# Mutating an antibody Fv against a bacterial nucleotidyltransferase domain

The starting design is an antibody Fv modelled against a largely helical face of a bacterial polymerase beta nucleotidyltransferase domain-containing protein. No experiments stand behind these structures or binding outcomes; all are predictions.

Target sequence: MIKTYAVPAIINEKVRKYFEAILPSSEIITVYIFGSQVRGSIQNASDIDIAILFDEPAYKNDPIGTSAPAYLAATRVGLATALETDVTILNTASLEIAYEVITSGICLVNTDEEKKITYEITLRGMYYDFKPFLEEIRSECIASL

Starting design: VH: QVQLVQSGAEVKKPGSSVKVSCKASGGSLSNDLISWVRQAPGQGLEWMGWIFPLDGTTNYAQKFQGRVIITADESSNTAYMELNSLKSEDTAVYYCAKVIIDVDFGPDIQFYLYPDIWGQGTMVTVSS VL: DIVLTQTPLSLPVSLGDQASISCRSSQSLLDSDGNNSLHWYLQKPGQSPKLLIYKVSNRDSGVPDRFSGSGSGTDFTLKISRVEAEDLGVYFCSQQKQLGPHTFGAGTKLELK

Structure prediction before any mutation:
Amino acid sequence: MIKTYAVPAIINEKVRKYFEAILPSSEIITVYIFGSQVRGSIQNASDIDIAILFDEPAYKNDPIGTSAPAYLAATRVGLATALETDVTILNTASLEIAYEVITSGICLVNTDEEKKITYEITLRGMYYDFKPFLEEIRSECIASL
Amino acid sequence: QVQLVQSGAEVKKPGSSVKVSCKASGGSLSNDLISWVRQAPGQGLEWMGWIFPLDGTTNYAQKFQGRVIITADESSNTAYMELNSLKSEDTAVYYCAKVIIDVDFGPDIQFYLYPDIWGQGTMVTVSS
Amino acid sequence: DIVLTQTPLSLPVSLGDQASISCRSSQSLLDSDGNNSLHWYLQKPGQSPKLLIYKVSNRDSGVPDRFSGSGSGTDFTLKISRVEAEDLGVYFCSQQKQLGPHTFGAGTKLELK
Repeated sequence: MIKTYAVPAIINEKVRKYFEAILPSSEIITVYIFGSQVRGSIQNASDIDIAILFDEPAYKNDPIGTSAPAYLAATRVGLATALETDVTILNTASLEIAYEVITSGICLVNTDEEKKITYEITLRGMYYDFKPFLEEIRSECIASL
Repeated sequence: QVQLVQSGAEVKKPGSSVKVSCKASGGSLSNDLISWVRQAPGQGLEWMGWIFPLDGTTNYAQKFQGRVIITADESSNTAYMELNSLKSEDTAVYYCAKVIIDVDFGPDIQFYLYPDIWGQGTMVTVSS
Repeated sequence: DIVLTQTPLSLPVSLGDQASISCRSSQSLLDSDGNNSLHWYLQKPGQSPKLLIYKVSNRDSGVPDRFSGSGSGTDFTLKISRVEAEDLGVYFCSQQKQLGPHTFGAGTKLELK
């Protein structure tokens, strides 16, 4: 097997190392991996799902400038692992995707524990408020069959 | 501006090995992607492989797999290319080059790789 | 591997002429963003290659506007509107599509008649 997928531990170490290399000049709060690579399911060409939380004021002030170093780091990870990478910006992600990241993902980089905890608690609270509504709608749809 | 200075010309016998150095000045190699490309006399360019000096991750062209070893030493800010089991066909100028990783931001990440800054080249002559 | 075929291999010119160099790729270099991973280099005698144009049509810093690139998919062209003495040398197209190997055209020698 000439072109094989990297072992998961190697993927985690590459993500950590390559994102840590840009931290001195970045506004990154957290970096996670999530999705199909974490669940052991591979679909399409996107093999590494990376989610990033930036400092909210910095991201709002300059979304492109704040996120550009992270896209480059993710690209370097893709080159180094011979896998495709996909980037999710948690600052603007949907509630459902962000909830998946913080509950099923793996946090590989954390630069501010207080901001991380605040973000995750807030997101869980928002999702829990919304989830009963979705379950009620789904339940009503199923009952009407 | 990063500048790449390579080691001097070498004359080698068939069956021996050569190790060419590529030292950066005006910037660190740590976050770079370094490619090695050779050019036989009167011939075109041939890609040999690349390295990320940050952790030593390499990718070799299939033709050179098993004969080429590309390394980097962050403390000396130097990349190296070693080519083993030399033959007369390996007579060439060997270049190192810093590769631009040009990232197109969007829903899908697209990137484009192209060497920008080249070393001056190192002539390696293989003759009996 | 993606093969790049350049024509002509030799291009004799007089100073002031327009020059046109073709590069044809064995596979499409067009991606989903509408960009093509095709680049142009000039190698003057005794020198290392120098980047001229990246992603088909973008001139590198310091490259005169008499150089222009065009094309998409499999067919690409480099044009020099008015050849000067400093433009003489060998021109290469190159590509490195995503995770694939880096390949180069065989080169076009721009030389005086």

H: and L: mark the antibody's heavy and light chains, each numbered sequentially, and unprefixed residues belong to the target. CDR-H2 meets Lys14, Lys17, Tyr18 and Ala21, and reaches across to Arg76, Leu79 and Ala80. Hydrophobic CDR-H3 side chains line the helical stretch from Ala68 to Leu79, while CDR-L3 touches Leu79 and Ala82. Each candidate is compared with the parent sequence, the best design up to that point.

## 1. H:D55Y, H:V103F, H:F105V

The first candidate combines H:D55Y in CDR-H2 with H:V103F and H:F105V in CDR-H3. The predicted outcome for binding is a steep decline.

In the parent, H:Asp55 forms a salt bridge with Lys14 and a hydrogen bond with Tyr18. H:Val103 rests on Leu72 and Thr75, and H:Phe105 on Ala68 and Tyr71. The candidate cannot be placed reliably, so the lost charge and the rearranged hydrophobic bulk both remain suspects.

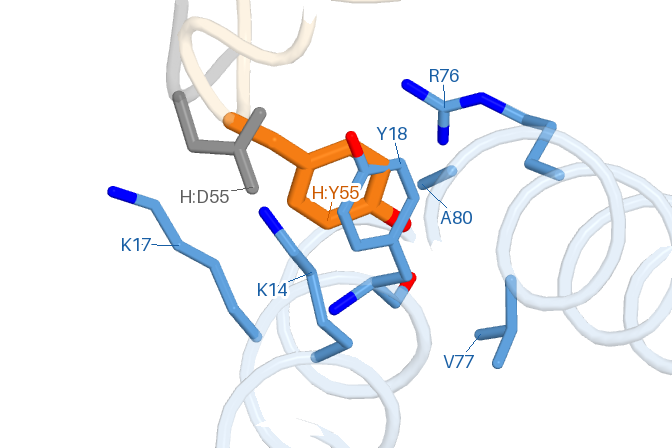
H:D55Y, overlaid on the parent's pose near Lys14, Lys17 and Tyr18, with the old side chain gray, the new one orange and target residues blue. In every panel, a dashed line is a polar contact in that particular model; the discussion ignores those that don't recur across predictions.

## 2. H:S28T, H:I34V, L:D33N

Following H:S28T and H:I34V in CDR-H1 and L:D33N in CDR-L1, the Fv is predicted to bind much more weakly.

None of the original residues touches the target consistently, yet the candidate has no dependable pose. Direct contacts do not explain the result, though a change in loop shape might.

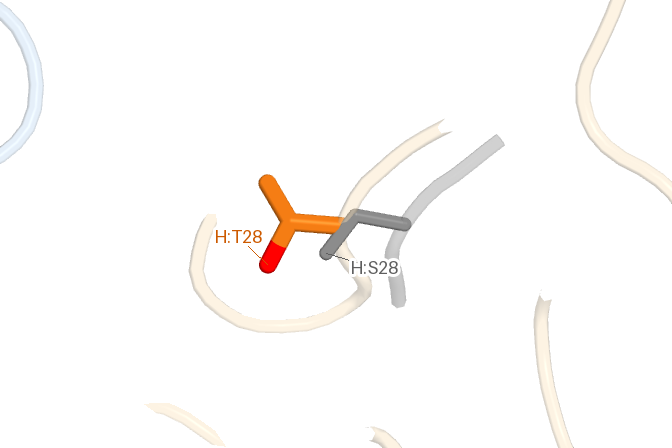
H:S28T, with no target residue near enough to show.

## 3. H:F52G

With H:F52G in CDR-H2, the computed binding is far looser than the parent's.

H:Phe52 lies against Tyr18, Arg76, Leu79 and Ala80, bridging two helical segments. Glycine makes no lasting contact, and nearby H:Leu54 loses Ala21. Removing the side chain probably leaves a hydrophobic gap and a more flexible loop.

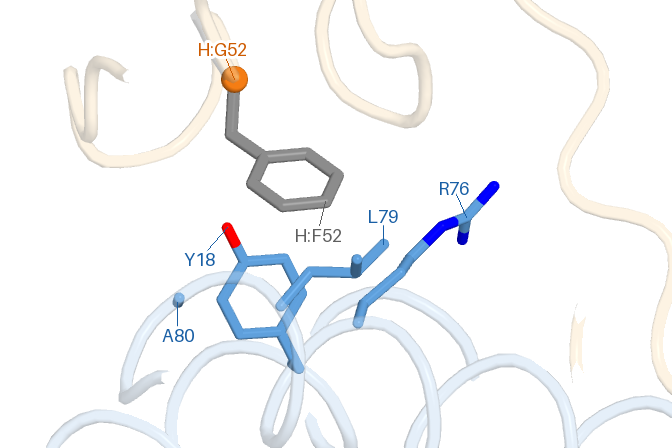
H:F52G beside Tyr18, Arg76, Leu79 and Ala80.

## 4. H:N31S, H:D55S, H:I109F

This candidate carries H:N31S, H:D55S and H:I109F, one in each heavy-chain CDR. The expected result is a sharp drop in binding.

In the parent, H:Asn31 only grazes Ala21 and Arg76, H:Asp55 pairs with Lys14, and H:Ile109 sits against Tyr71 and Val87. No trustworthy pose emerges. As in candidate 1, the acid facing Lys14 is gone, but the accompanying mutations could also be responsible.

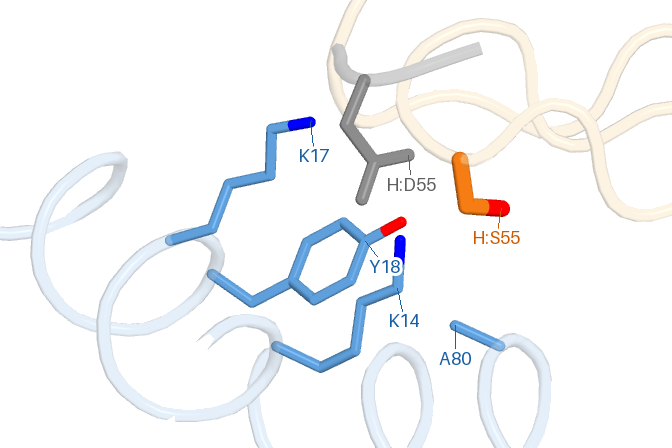
H:D55S near Lys14, Lys17, Tyr18 and Ala80.

## 5. H:F52L

After H:F52L in CDR-H2, the modelled Fv binds more strongly.

Leucine keeps the contacts with Leu79 and Ala80 while giving up Tyr18 and Arg76, so added contact at this position does not explain the gain. Read alongside the glycine result, it suggests that the site needs hydrophobic filling but accommodates a branched side chain better than a ring. This candidate becomes the parent sequence.

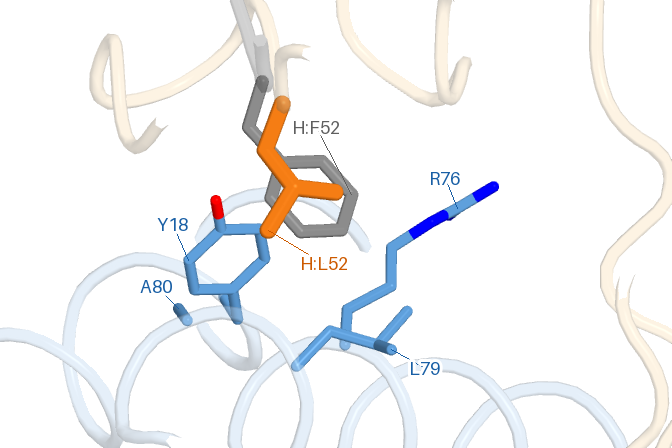
H:F52L beside Tyr18, Arg76, Leu79 and Ala80.

## 6. H:N31G, H:L33A, H:I101V

With H:N31G and H:L33A in CDR-H1 and H:I101V in CDR-H3, binding is predicted to be looser than the parent's.

H:Gly31 preserves the backbone hydrogen bond that H:Asn31 now makes to Arg76. H:Ala33 loses a faint touch on Leu79, and H:Val101 keeps Leu72, Thr75 and Leu79 but no longer reaches Arg76. Elsewhere, H:Trp50 loses Leu79 and H:Asp55 loses Lys17.

Thinner packing around Leu79 may outweigh a new salt bridge from H:Asp32 to Arg76, although no single mutation can be blamed.

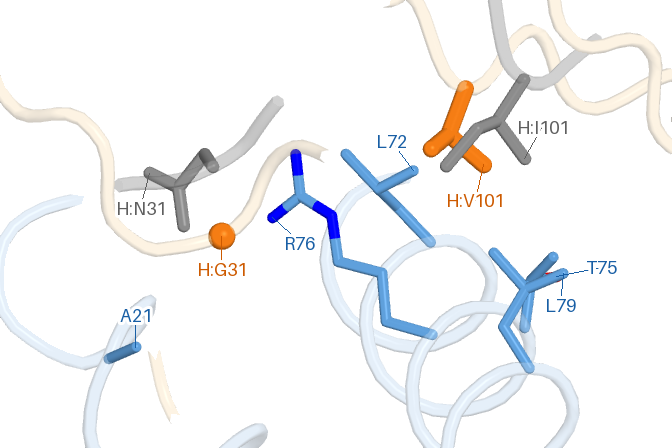
H:I101V and H:N31G near Leu72, Thr75, Arg76 and Leu79.

## 7. H:N31L, H:T57S, L:L99F

Here H:N31L in CDR-H1 joins H:T57S in CDR-H2 and L:L99F in CDR-L3. The predicted outcome for binding is an improvement.

H:Leu31 retains the backbone hydrogen bond to Arg76 and also leans against that residue, while H:Ile101 lets go of it. H:Ser57, like the threonine, hydrogen-bonds to Lys14 and touches Ala80. L:Phe99 extends the leucine's footprint from Leu79 and Ala82 to Gly78, Leu83 and Glu84, covering the helix end and the following loop.

The broader packing is a plausible cause, but the mutations are not tested separately. All three pass into the new parent sequence.

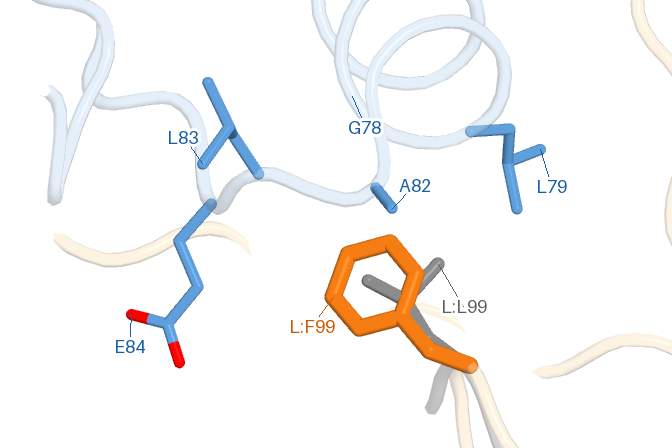
L:L99F against Gly78, Leu79, Ala82, Leu83 and Glu84.

## 8. H:G106A, H:I109L, L:F99W

Following H:G106A and H:I109L in CDR-H3 and L:F99W in CDR-L3, the Fv is expected to bind about as strongly as before.

H:Ala106, like glycine, just brushes Tyr71. H:Leu109 keeps Tyr71 and adds Ala74, Thr85 and Val87. L:Trp99 covers the same patch as phenylalanine and hydrogen-bonds to the Gly78 backbone, and H:Pro107 gains a main-chain hydrogen bond with Val87. The additions bring no clear benefit, perhaps because new hydrogen bonds merely replace those to water. The parent stays.

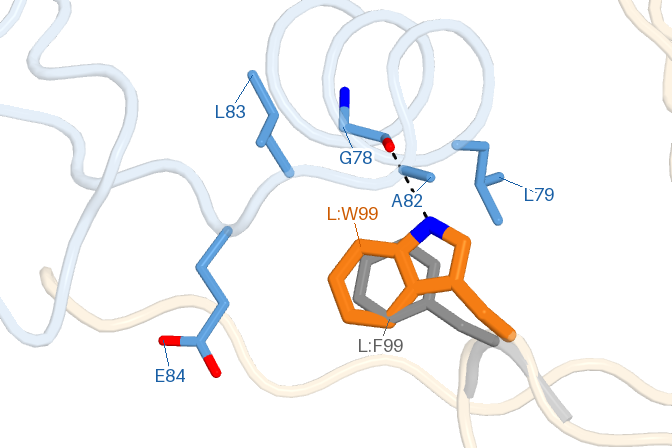
L:F99W against Gly78, Leu79, Ala82, Leu83 and Glu84.

## 9. H:G106L

With H:G106L in CDR-H3, the computed binding is on par with the parent's.

Leucine only skims Tyr71, as glycine does, and the main-chain bond between H:Pro107 and Val87 reappears. This position seems too peripheral for extra bulk to matter, and the mutation is not kept.

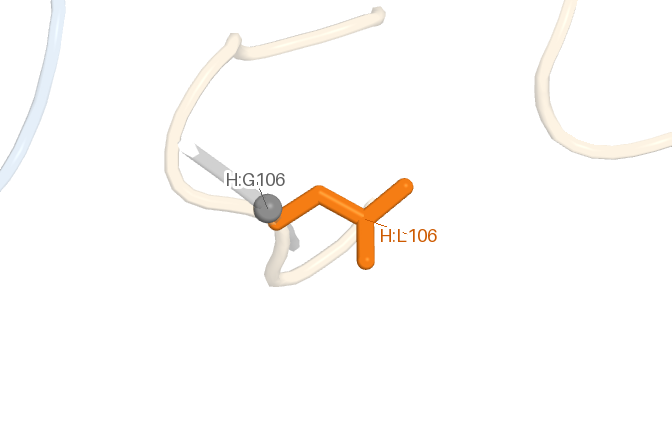
H:G106L, with no target residue within range of the view.

## 10. H:W50L

The candidate carries H:W50L in CDR-H2. The predicted effect is a decline in binding.

H:Trp50 presses against Leu79, whereas leucine makes no stable contact with the target. The large indole ring probably supplies reach that the shorter side chain lacks.

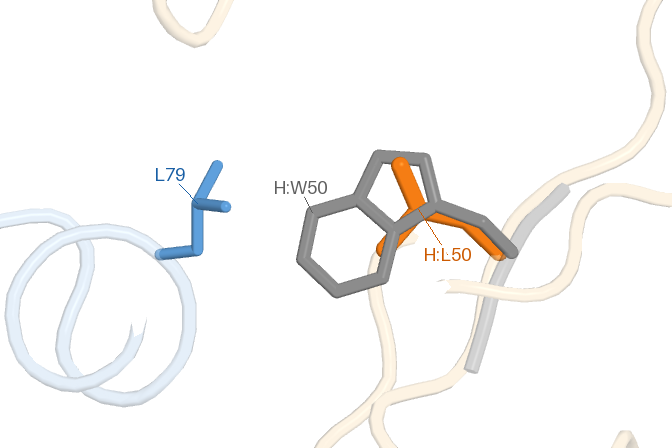
H:W50L next to Leu79.

## 11. H:L54N

After H:L54N in CDR-H2, the Fv is modelled to bind more weakly.

Asparagine still touches Lys17 and Tyr18, but the backbone hydrogen bond from this position to Lys17 disappears. H:Ser57 also loses its bond to Lys14, although H:Asp55 gains packing there. A polar amide may suit the tyrosine ring and lysine's hydrocarbon stem less well than leucine, unsettling the loop.

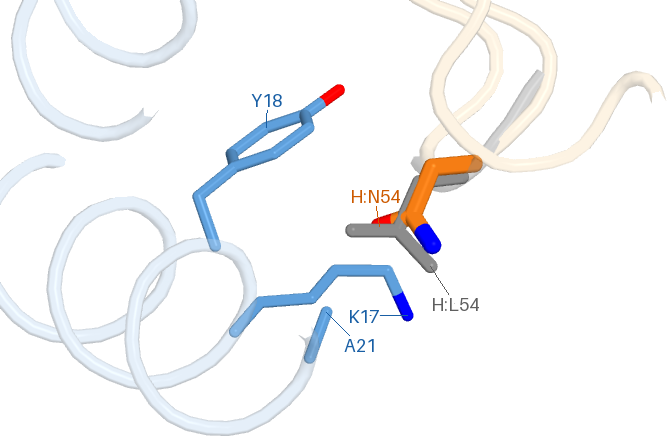
H:L54N near Lys17, Tyr18 and Ala21.

## 12. H:S57R

With H:S57R in CDR-H2, expected binding is looser than the parent's.

Arginine stays against Ala80 but trades serine's hydrogen bond to Lys14 for one to the Ala80 backbone. It also brings positive charge near the lysine. A small hydroxyl side chain, which both serine and threonine offer, appears to be the better partner.

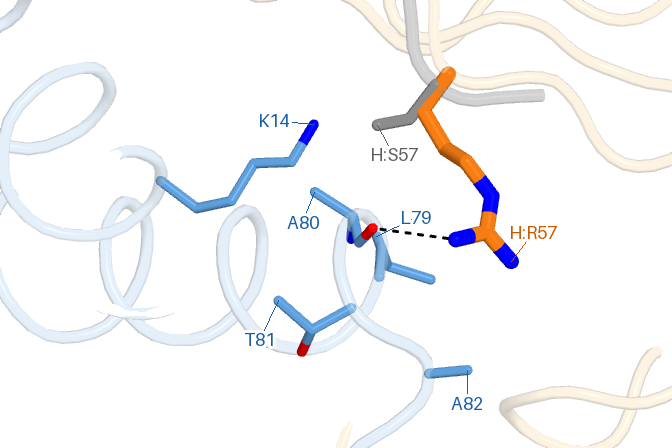
H:S57R near Lys14, Leu79 and Ala80.

## 13. H:I101A

This candidate makes one change in CDR-H3, H:I101A. The computed outcome for binding is a decline.

H:Ile101 nestles against Leu72, Thr75 and Leu79, while alanine only glances off Leu72. H:Val103 also loses Thr75, and H:Phe111 exchanges Leu79 for Tyr71. Isoleucine likely both fills this surface and braces its neighbors, consistent with the predicted decline of the valine-containing candidate 6.

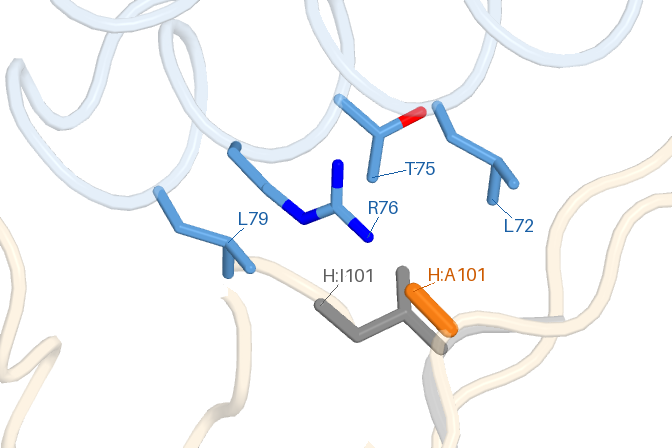
H:I101A beside Leu72, Thr75, Arg76 and Leu79.

## 14. H:L52M, H:D55F, H:S57Y

Following H:L52M, H:D55F and H:S57Y, all in CDR-H2, the Fv is predicted to bind far more weakly.

Methionine replaces the leucine resting on Leu79 and Ala80, and aromatic rings replace both polar partners of Lys14. The pose becomes too uncertain to assign contacts. Crowding and the lost salt bridge are reasonable explanations, but cannot be separated.

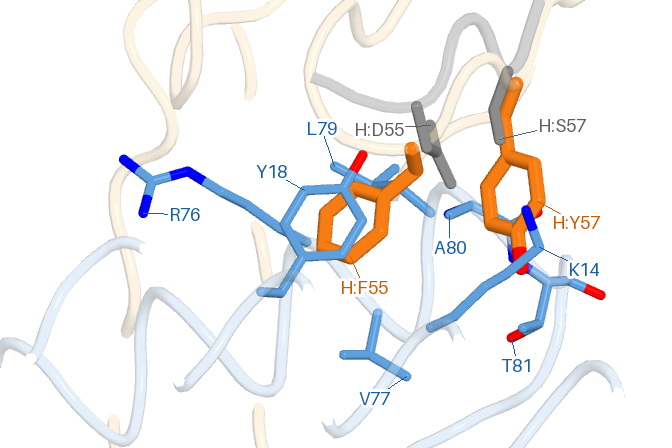
H:D55F and H:S57Y, overlaid on the parent's pose near Lys14, Tyr18 and Ala80.

## 15. H:I109V

With H:I109V in CDR-H3, modelled binding roughly matches the parent's.

Valine keeps Tyr71 and picks up Val87, while H:Phe105 loses a contact with Ile64. Together with candidate 8, this suggests that several aliphatic side chains fit here. The parent sequence is retained.

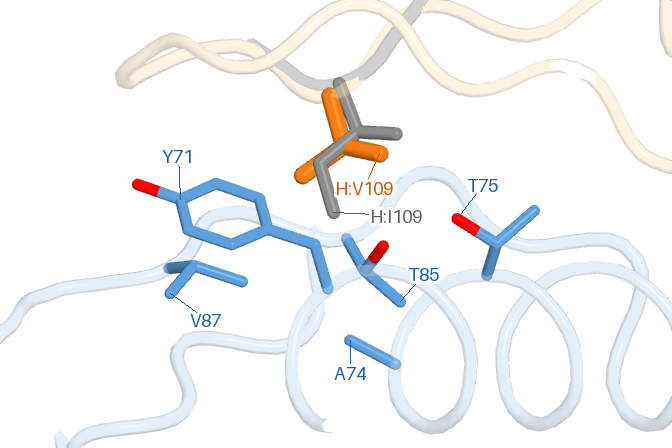
H:I109V near Tyr71, Ala74, Thr75, Thr85 and Val87.

## The final design

The best design overall is candidate 7, carrying H:N31L, H:F52L, H:T57S and L:L99F. It has a confidently modelled interface and is predicted to bind far better than the starting design.

Final sequence: VH: QVQLVQSGAEVKKPGSSVKVSCKASGGSLSLDLISWVRQAPGQGLEWMGWILPLDGSTNYAQKFQGRVIITADESSNTAYMELNSLKSEDTAVYYCAKVIIDVDFGPDIQFYLYPDIWGQGTMVTVSS VL: DIVLTQTPLSLPVSLGDQASISCRSSQSLLDSDGNNSLHWYLQKPGQSPKLLIYKVSNRDSGVPDRFSGSGSGTDFTLKISRVEAEDLGVYFCSQQKQFGPHTFGAGTKLELK

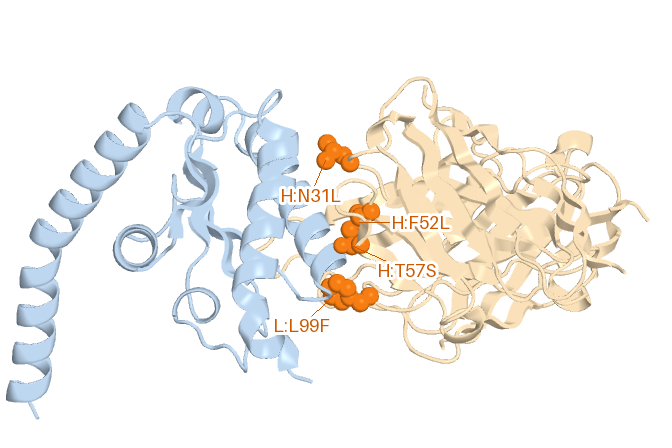
The final complex, with the target pale blue, the binder pale orange and side chains that differ from the start as orange spheres.

## What the target wants

The predictions favor close hydrophobic packing around Leu79 and its helix. Single mutations support tryptophan at H:50, leucine at H:52 and isoleucine at H:101. H:Val103, H:Phe105, H:Phe111 and H:Leu113 complete that surface, though none is tested alone. Leucine at H:31 and phenylalanine at L:99 are favored as part of a combination.

On the neighboring helix, the models prefer leucine at H:54 against Lys17 and Tyr18, and a small hydroxyl at H:57 facing Lys14. H:Asp55 looks worth keeping: every candidate that replaces it has much weaker predicted binding, though each carries other mutations too.

H:106 and H:109 tolerate the aliphatic swaps tried, without predicted gain. The predictions argue against stripping side chains from the hydrophobic center, placing bulky or positive groups beside Lys14, and assuming that loop residues without target contacts are free to change.